Interviewer: How does a binder grip an exposed strand edge, with backbone groups to pair, charged lysines and a greasy patch alongside? The target is 6-carboxy-5,6,7,8-tetrahydropterin synthase from Bacteroidota.

Target sequence: MKATISKKGYFSAAHKLYNPQWDYHKNIEMFGKCAYLNYHGHNYEYIVSLTGKINPETGFVFSLQKLKNLLHEEIEELFDHKNINLDIKDFSIINPTAENIVIFLWNRIKKKISSNLHLKIILYETKNNFVEYDGS

Starting minibinder, 66 residues: MDVEAELDLETAELVLESDGEEFRFRFERDPDGRDLEIARRFLRANRDAFDGLEAVLDEDEIRVID

The predicted pose of the binder on its target:
């Protein structure tokens, strides 16, 4: 029998979107207000879902305590109250779009769970702007 | 410390809320209607994850929506 467990969480972070090889005008043309000189912030919401077989000896897919600790360590400790462009080395060369952030998080978490579990992450940049990634 | 547990029988989804944290457990509906038993087994397996979860189990305070 398969089941899905999910954990919702949040972090607040600042970023901007720009290509350092472009002048200001081209960046504004491509990214709009997201390329303004000053960084801007979002209250991100994430939903991490793990799907797999229910272990008949324990009754769960993955320990909720382990999931809680994993997401705190791999998402919130790294991103919360940070400037993503300046404080997180990987995003000094990769634009911190919602797409790139969710893929980055997926790759970090995937390494820490069993390969038999299907991992999906939904990341809300705003209430109405979100991305979903499941490795495919 | 309050833990709230709600099982929706139409969706076979258990929602747990504690201290502003939300977890969900979604499973396949049991053909023999044992969905509440499945949800209880899940909670027992994870009783150490939340303060107060034991009280939910002992008092049978899982709210059931049909």
């Amino acid at each position: 029998m398969k089941a899905t467990i999910s954990k919702k969480g949040y972090f607040s972070a600042a970023h901007k979107l720009y290509n350092p090889q472009w002048d200001y005008h081209k960046n504004i043309e491509m990214f709009g207000k997201c390329a303004y000189l000053n960084y801007h912030g979002h209250n991100y919401e994430y939903i991490v879902s793990l799907t797999g077989k229910i272990n008949p000896e324990t009754g769960f897919v993955f320990s909720l305590q382990k999931l809680k600790n994993l997401l705190h360590e791999e998402i919130e400790e790294l991103f919360d109250h940070k400037n993503i462009n300046l404080d997180i080395k990987d995003f000094s060369i990769i634009n911190p779009t919602a797409e790139n952030i969710v893929i980055f998080l997926w790759n970090r978490i995937k390494k820490k769970i069993s390969s038999n579990l299907h991992l999906k992450i939904i990341l809300y940049e705003t209430k109405n702007n979100f991305v979903e990634y499941d490795g495919s | 410390m309050d833990v709230e547990a709600e099982l929706d029988l139409e969706t076979a989804e258990l929602v747990l809320e504690s201290d502003g944290e939300e977890f969900r457990f979604r499973f396949e509906r049991d053909p023999d209607g044992r969905d509440l038993e499945i949800a209880r087994r899940f909670l027992r397996a994870n009783r150490d994850a939340f303060d107060g979860l034991e009280a939910v189990l002992d008092e049978d305070e899982i709210r059931v929506i049909d």

Designer: The binder's third strand pairs with the target's Thr4, Ser6 and Lys8, while its first helix covers the target's Phe60 and Leu64. Every structure and outcome here comes from prediction, so real binding may differ.

Interviewer: Is mutating the binder's arginine 29 to proline and phenylalanine 50 to tyrosine beneficial, detrimental or neutral?

Designer: Detrimental, by prediction. Neither residue at loop position 29 holds the target. Phe50 rests against the target's Leu64, whereas the more polar tyrosine only grazes its Lys68, and binder Glu21 loses its salt bridge to target Lys7.

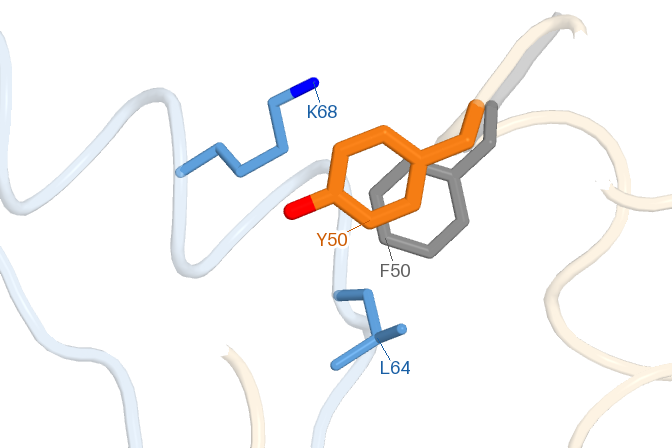
Phenylalanine 50 to tyrosine near target Leu64 and Lys68, with old side chains gray, new ones orange and target residues blue. The close-ups each come from a single predicted structure, whose polar contacts are dashed; the discussion ignores those that don't recur across predictions.

Interviewer: Does phenylalanine 23 to tyrosine, arginine 26 to methionine, phenylalanine 27 to tyrosine and phenylalanine 50 to leucine retain, exceed or fall short of the incumbent's binding?

Designer: It falls far short, with no reliable predicted placement. The three phenylalanines cover the target's Met1, Lys7, Leu64 and Lys68, so hydrophobic packing may suffer in several places.

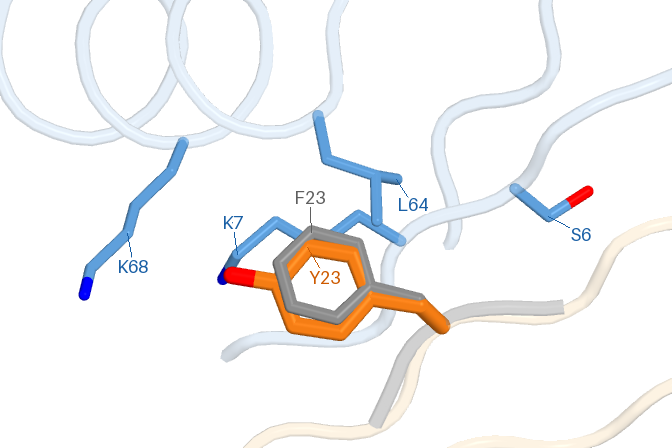
Phenylalanine 23 to tyrosine near target Lys7, Leu64 and Lys68.

Interviewer: Should I worry about glutamate 21 to glutamine, glutamate 22 to arginine and phenylalanine 25 to tyrosine?

Designer: Yes, predicted binding worsens greatly and docking becomes uncertain. This mutant removes the acids pairing with the target's Lys7, Lys8 and Lys68, and adds a hydroxyl near its nonpolar Ala3 and Ile54. Either could hurt.

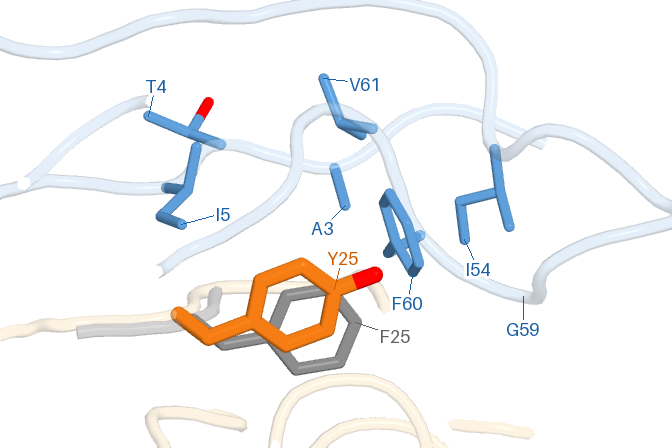
Phenylalanine 25 to tyrosine near target Ala3, Ile5 and Ile54.

Interviewer: True or false: arginine 26 to valine with phenylalanine 50 to tyrosine outperforms the incumbent.

Designer: False, it is expected to underperform badly, with no settled position. Arg26 bonds to the target's Thr4 through backbone, which valine could also do, so the contacts don't explain so large a drop.

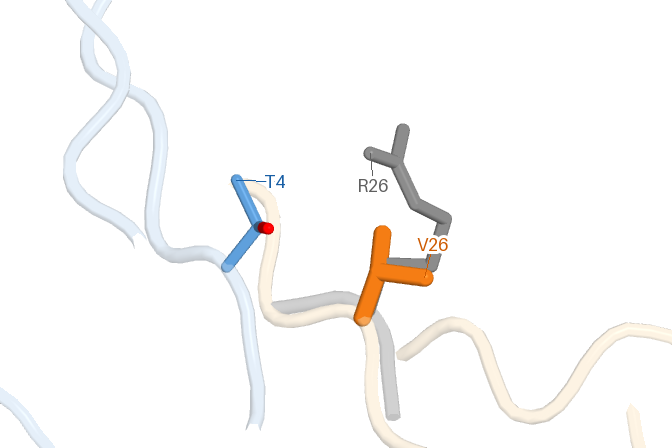
Arginine 26 to valine beside target Thr4.

Interviewer: Do glutamate 17 to arginine, arginine 41 to alanine and alanine 45 to arginine affect binding?

Designer: They seem to: modelled binding weakens sharply, leaving no convincing complex. Binder Glu17 and Arg41 make little or no contact, but Ala45 sits against the target's Gly59 and Phe60, where arginine may not fit.

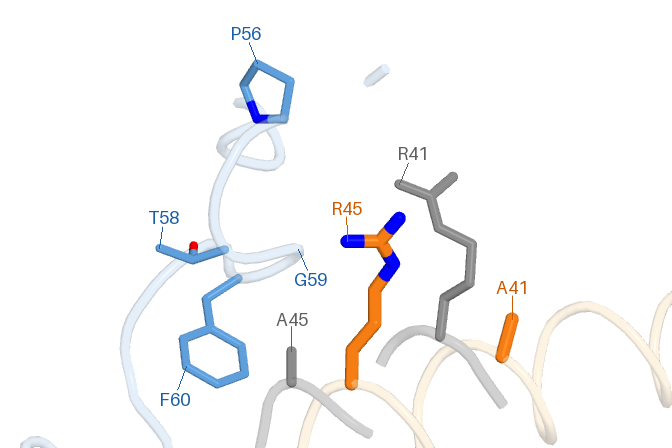
Alanine 45 to arginine and arginine 41 to alanine near target Pro56, Gly59 and Phe60.

Interviewer: How would you label phenylalanine 23 to leucine with phenylalanine 25 to asparagine?

Designer: Strongly detrimental in the prediction, which cannot place it confidently. Losing both strand rings probably strips cover from the target's Ala3, Ile54 and Leu64.

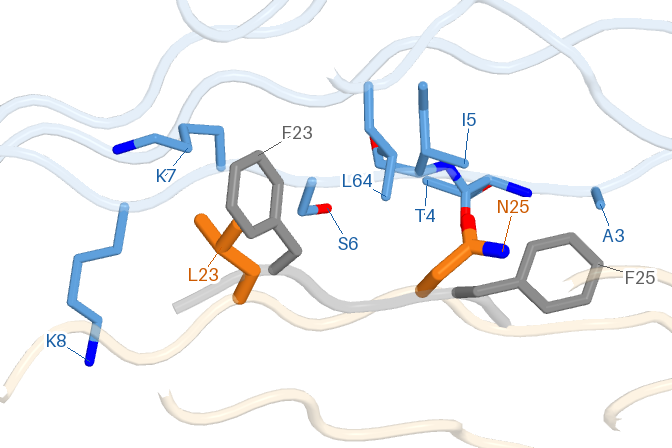
Phenylalanine 25 to asparagine and phenylalanine 23 to leucine, overlaid on the earlier pose near target Ala3, Lys7 and Leu64.

Interviewer: How does phenylalanine 50 to tyrosine alone compare with the incumbent?

Designer: It falls short in the model. The ring again leaves the target's Leu64 to skim Lys68. Binder Ala49 reaches that leucine instead, but the salt bridge to target Lys7 and packing on target Ile54 disappear.

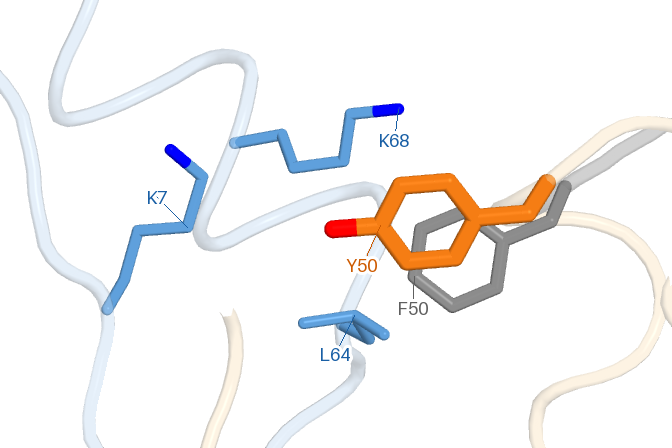
Phenylalanine 50 to tyrosine near target Lys7, Leu64 and Lys68.

Interviewer: Might glutamate 22 to tryptophan with phenylalanine 50 to tyrosine wreck binding?

Designer: No, it should enhance it, and this becomes the incumbent. Trp22 gives up the salt bridge to the target's Lys8 but keeps the backbone bond and lies across its Ser6 and Lys8. Tyr50 now stays on target Leu64. Since tyrosine alone loses ground, tryptophan appears responsible, perhaps by covering the lysine's hydrocarbon stem.

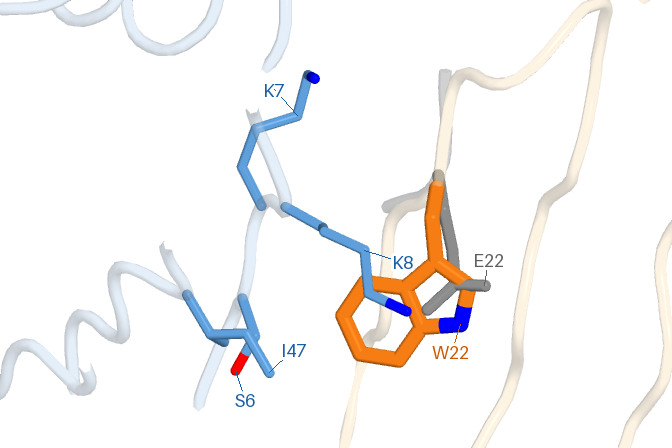
Glutamate 22 to tryptophan near target Ser6, Lys7 and Lys8.

Interviewer: True or false: arginine 24 to lysine, glutamate 28 to aspartate and phenylalanine 42 to arginine beats that incumbent.

Designer: False, predicted binding is far poorer and the pose unreliable. The first two are conservative, though Arg24 hydrogen-bonds to the target's Ser6. I suspect the charge replacing helix residue Phe42, which lies against the target's Ile5.

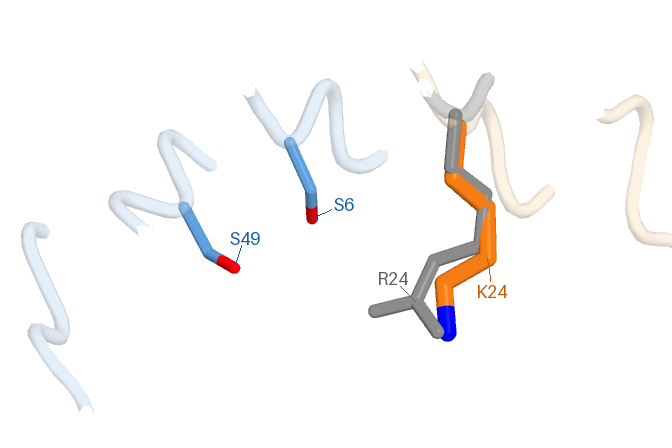
Arginine 24 to lysine near target Ser6 and Ser49.

Interviewer: Does arginine 26 to valine alone affect binding?

Designer: It seems to: computed binding weakens. The backbone bond to the target's Thr4 survives, but binder Phe23 loses contact with target Ile5 and Ser6, suggesting a shift along the interface.

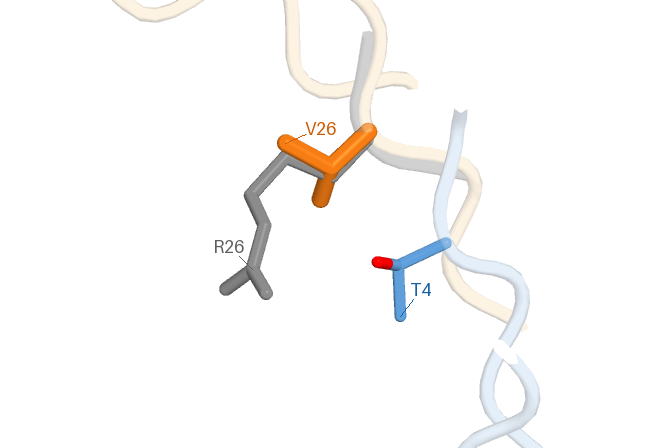
Arginine 26 to valine beside target Thr4.

Interviewer: What label fits serine 18 to leucine, arginine 26 to valine and arginine 29 to proline?

Designer: Beneficial, by prediction, and all three carry forward. Leu18, on the second strand, brushes the target's Leu64, and binder Glu21 now leans on target Lys7 and Lys68. Val26 keeps its backbone bond and Pro29 stays clear. Valine alone hurts, so its companions presumably compensate.

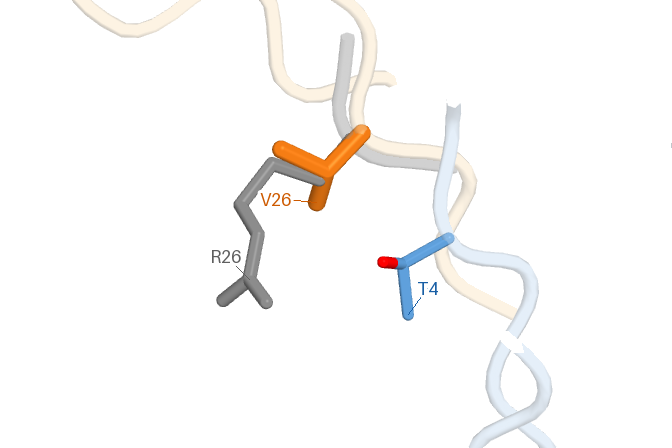
Arginine 26 to valine next to target Thr4.

Interviewer: Where does phenylalanine 23 to leucine, arginine 24 to glycine, phenylalanine 25 to tryptophan and alanine 49 to proline stand against the incumbent?

Designer: Far short, with no trustworthy predicted arrangement. It resizes the rings facing the target's Ala3, Lys7 and Leu64, while glycine may loosen the strand and proline distort the helix.

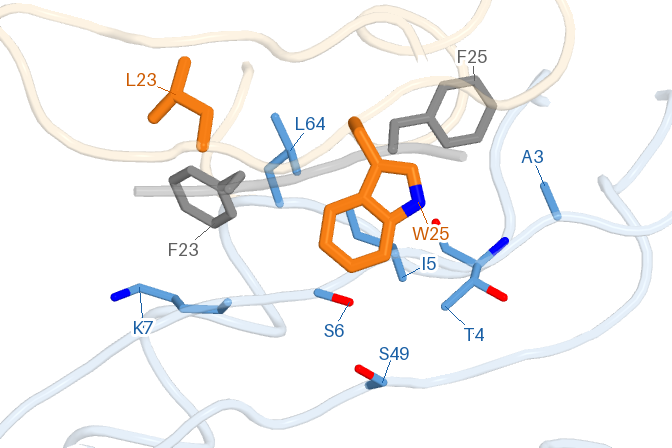
Phenylalanine 25 to tryptophan and phenylalanine 23 to leucine, overlaid on the earlier pose near target Ala3, Lys7 and Leu64.

Interviewer: Is aspartate 48 to glutamate cause for worry?

Designer: No, it seems to leave predicted binding alone, and the incumbent stays. Neither acid at this helix position steadily contacts the target.

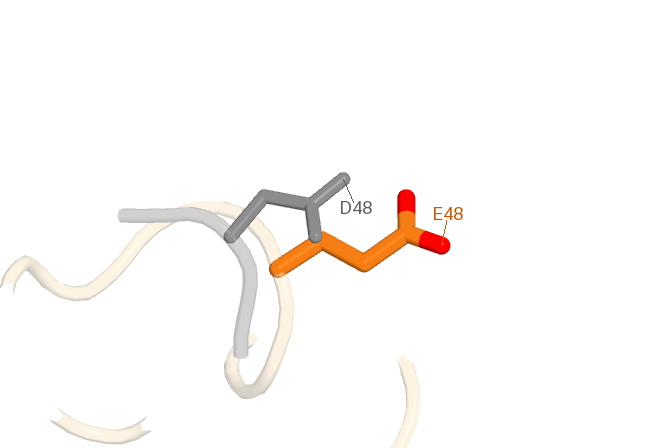
Aspartate 48 to glutamate, with no target residue close enough to draw.

Interviewer: True or false: glutamate 28 to proline with glutamate 54 to arginine outperforms the incumbent.

Designer: False, it is predicted to do far worse. Pro28 settles against the target's Met1 and Lys2, which glutamate only grazes, while binder Ile38 loses that methionine. Arg54, in the second helix, makes no steady contact. These changes hardly explain the drop.

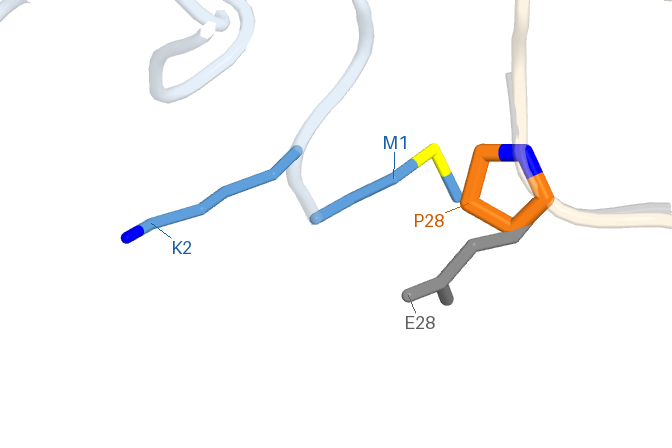
Glutamate 28 to proline beside target Met1 and Lys2.

Interviewer: Does alanine 49 to glycine affect binding?

Designer: It doesn't appear to in the model, so the incumbent stands. Both residues just skim the target's Gln65, although binder Ala45 loses its packing on target Phe60.

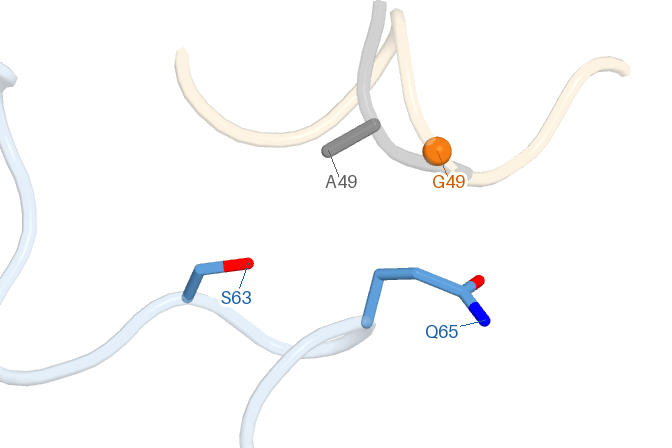
Alanine 49 to glycine near target Ser63 and Gln65.

Interviewer: Choose a label for phenylalanine 25 to methionine, glutamate 28 to glycine, phenylalanine 42 to proline and asparagine 46 to leucine.

Designer: Severely detrimental, as computed. Met25 reaches more of the hydrophobic patch and Gly28 bonds to the backbone of target Lys2. But binder positions 42, 46 and 50 all lose the target's Leu64, including Asn46's hydrogen bond to its backbone. Proline may also bend the helix.

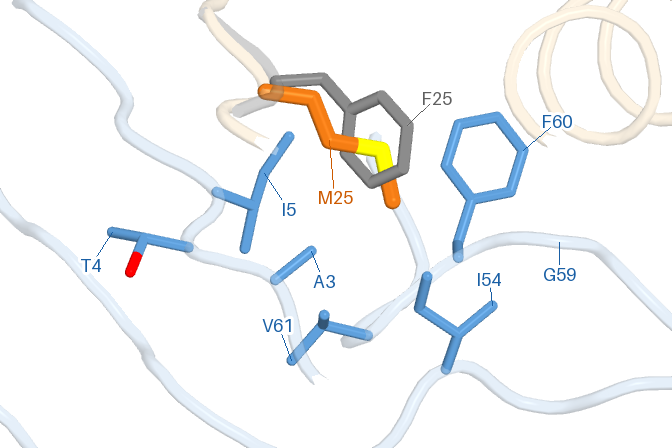
Phenylalanine 25 to methionine near target Ala3, Ile5, Ile54 and Phe60.

Interviewer: Does glutamate 10 to arginine, glutamate 28 to proline, alanine 49 to glycine and aspartate 51 to proline retain, exceed or fall short of the incumbent's binding?

Designer: It exceeds it in the prediction, and all four are kept. Pro28 again meets the target's Met1 and Lys2, Gly49 still skims its Gln65, and Arg10 and Pro51 stay clear. No single mutation earns the credit, but the earlier Pro28 mutant may have suffered from Arg54.

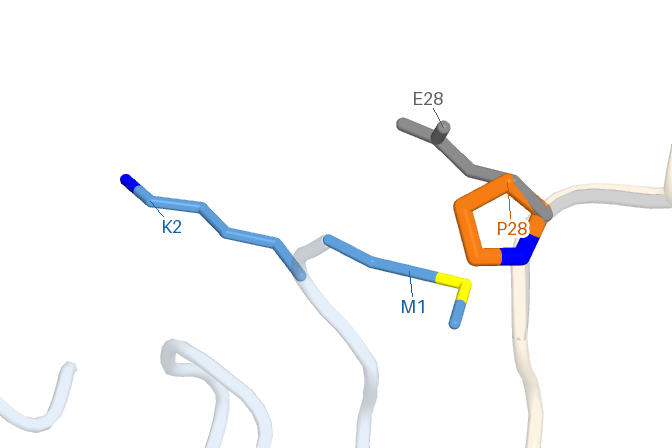
Glutamate 28 to proline next to target Met1 and Lys2.

Interviewer: Should glutamate 21 to threonine, phenylalanine 23 to leucine, alanine 45 to threonine and asparagine 46 to methionine worry me?

Designer: Yes, predicted binding worsens drastically, with no dependable docking. The groups that salt-bridge target Lys7 and hydrogen-bond target Leu64 vanish, the ring between them shrinks, and a branched residue may crowd target Gly59.

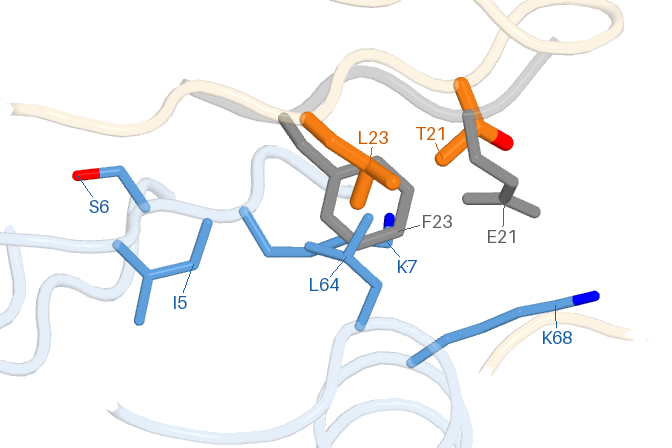
Phenylalanine 23 to leucine and glutamate 21 to threonine, overlaid on the earlier pose near target Lys7, Leu64 and Lys68.

Interviewer: True or false: alanine 45 to glycine outperforms the incumbent.

Designer: True, by prediction, and it is kept. Alanine presses on the target's Gly59 and Phe60, whereas glycine only brushes its Thr58 and Phe60. Binder Phe25, Phe42 and Asn46 gain packing on target Ile54, Ile5 and Phe60 respectively, so losing the methyl probably lets the helix sit closer.

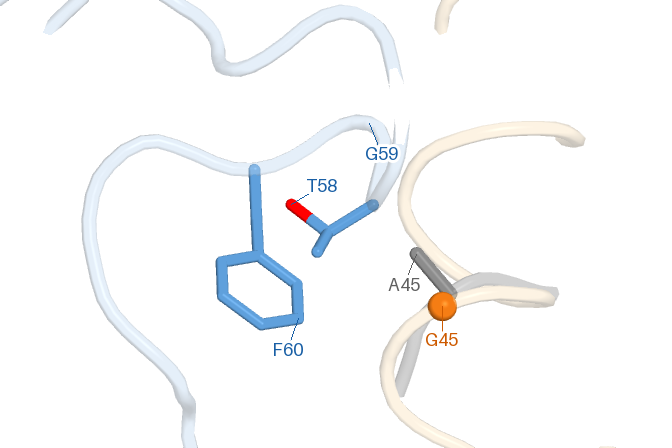
Alanine 45 to glycine near target Thr58, Gly59 and Phe60.

Interviewer: Which design is best overall?

Designer: That last mutant, whose interface is confidently modelled and whose predicted binding far exceeds the start's.

Final sequence: MDVEAELDLRTAELVLELDGEWFRFVFPPDPDGRDLEIARRFLRGNRDGYPGLEAVLDEDEIRVID

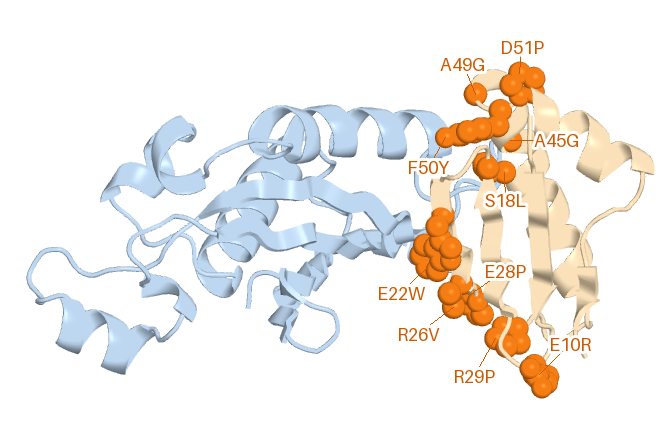
The final complex, with target pale blue, binder pale orange and side chains that differ from the start as orange spheres.

Interviewer: What does this target want from a binder?

Designer: The predictions favor a strand pairing through binder positions 22, 24 and 26, with tryptophan at 22 over the target's Lys8 and an acid at 21 for its Lys7. They favor phenylalanines at 23, 25 and 42 against the target's Ala3, Ile5, Ile54, Phe60 and Leu64, asparagine at 46 for that leucine's backbone, an aromatic ring at 50 and glycine at 45.

They disfavor bulk at 45, replacing those phenylalanines and proline in the middle of the contact helix, though that evidence comes from combined mutations. Tyr50 and Val26 are each predicted to hurt alone, and appear in improved designs only alongside other changes.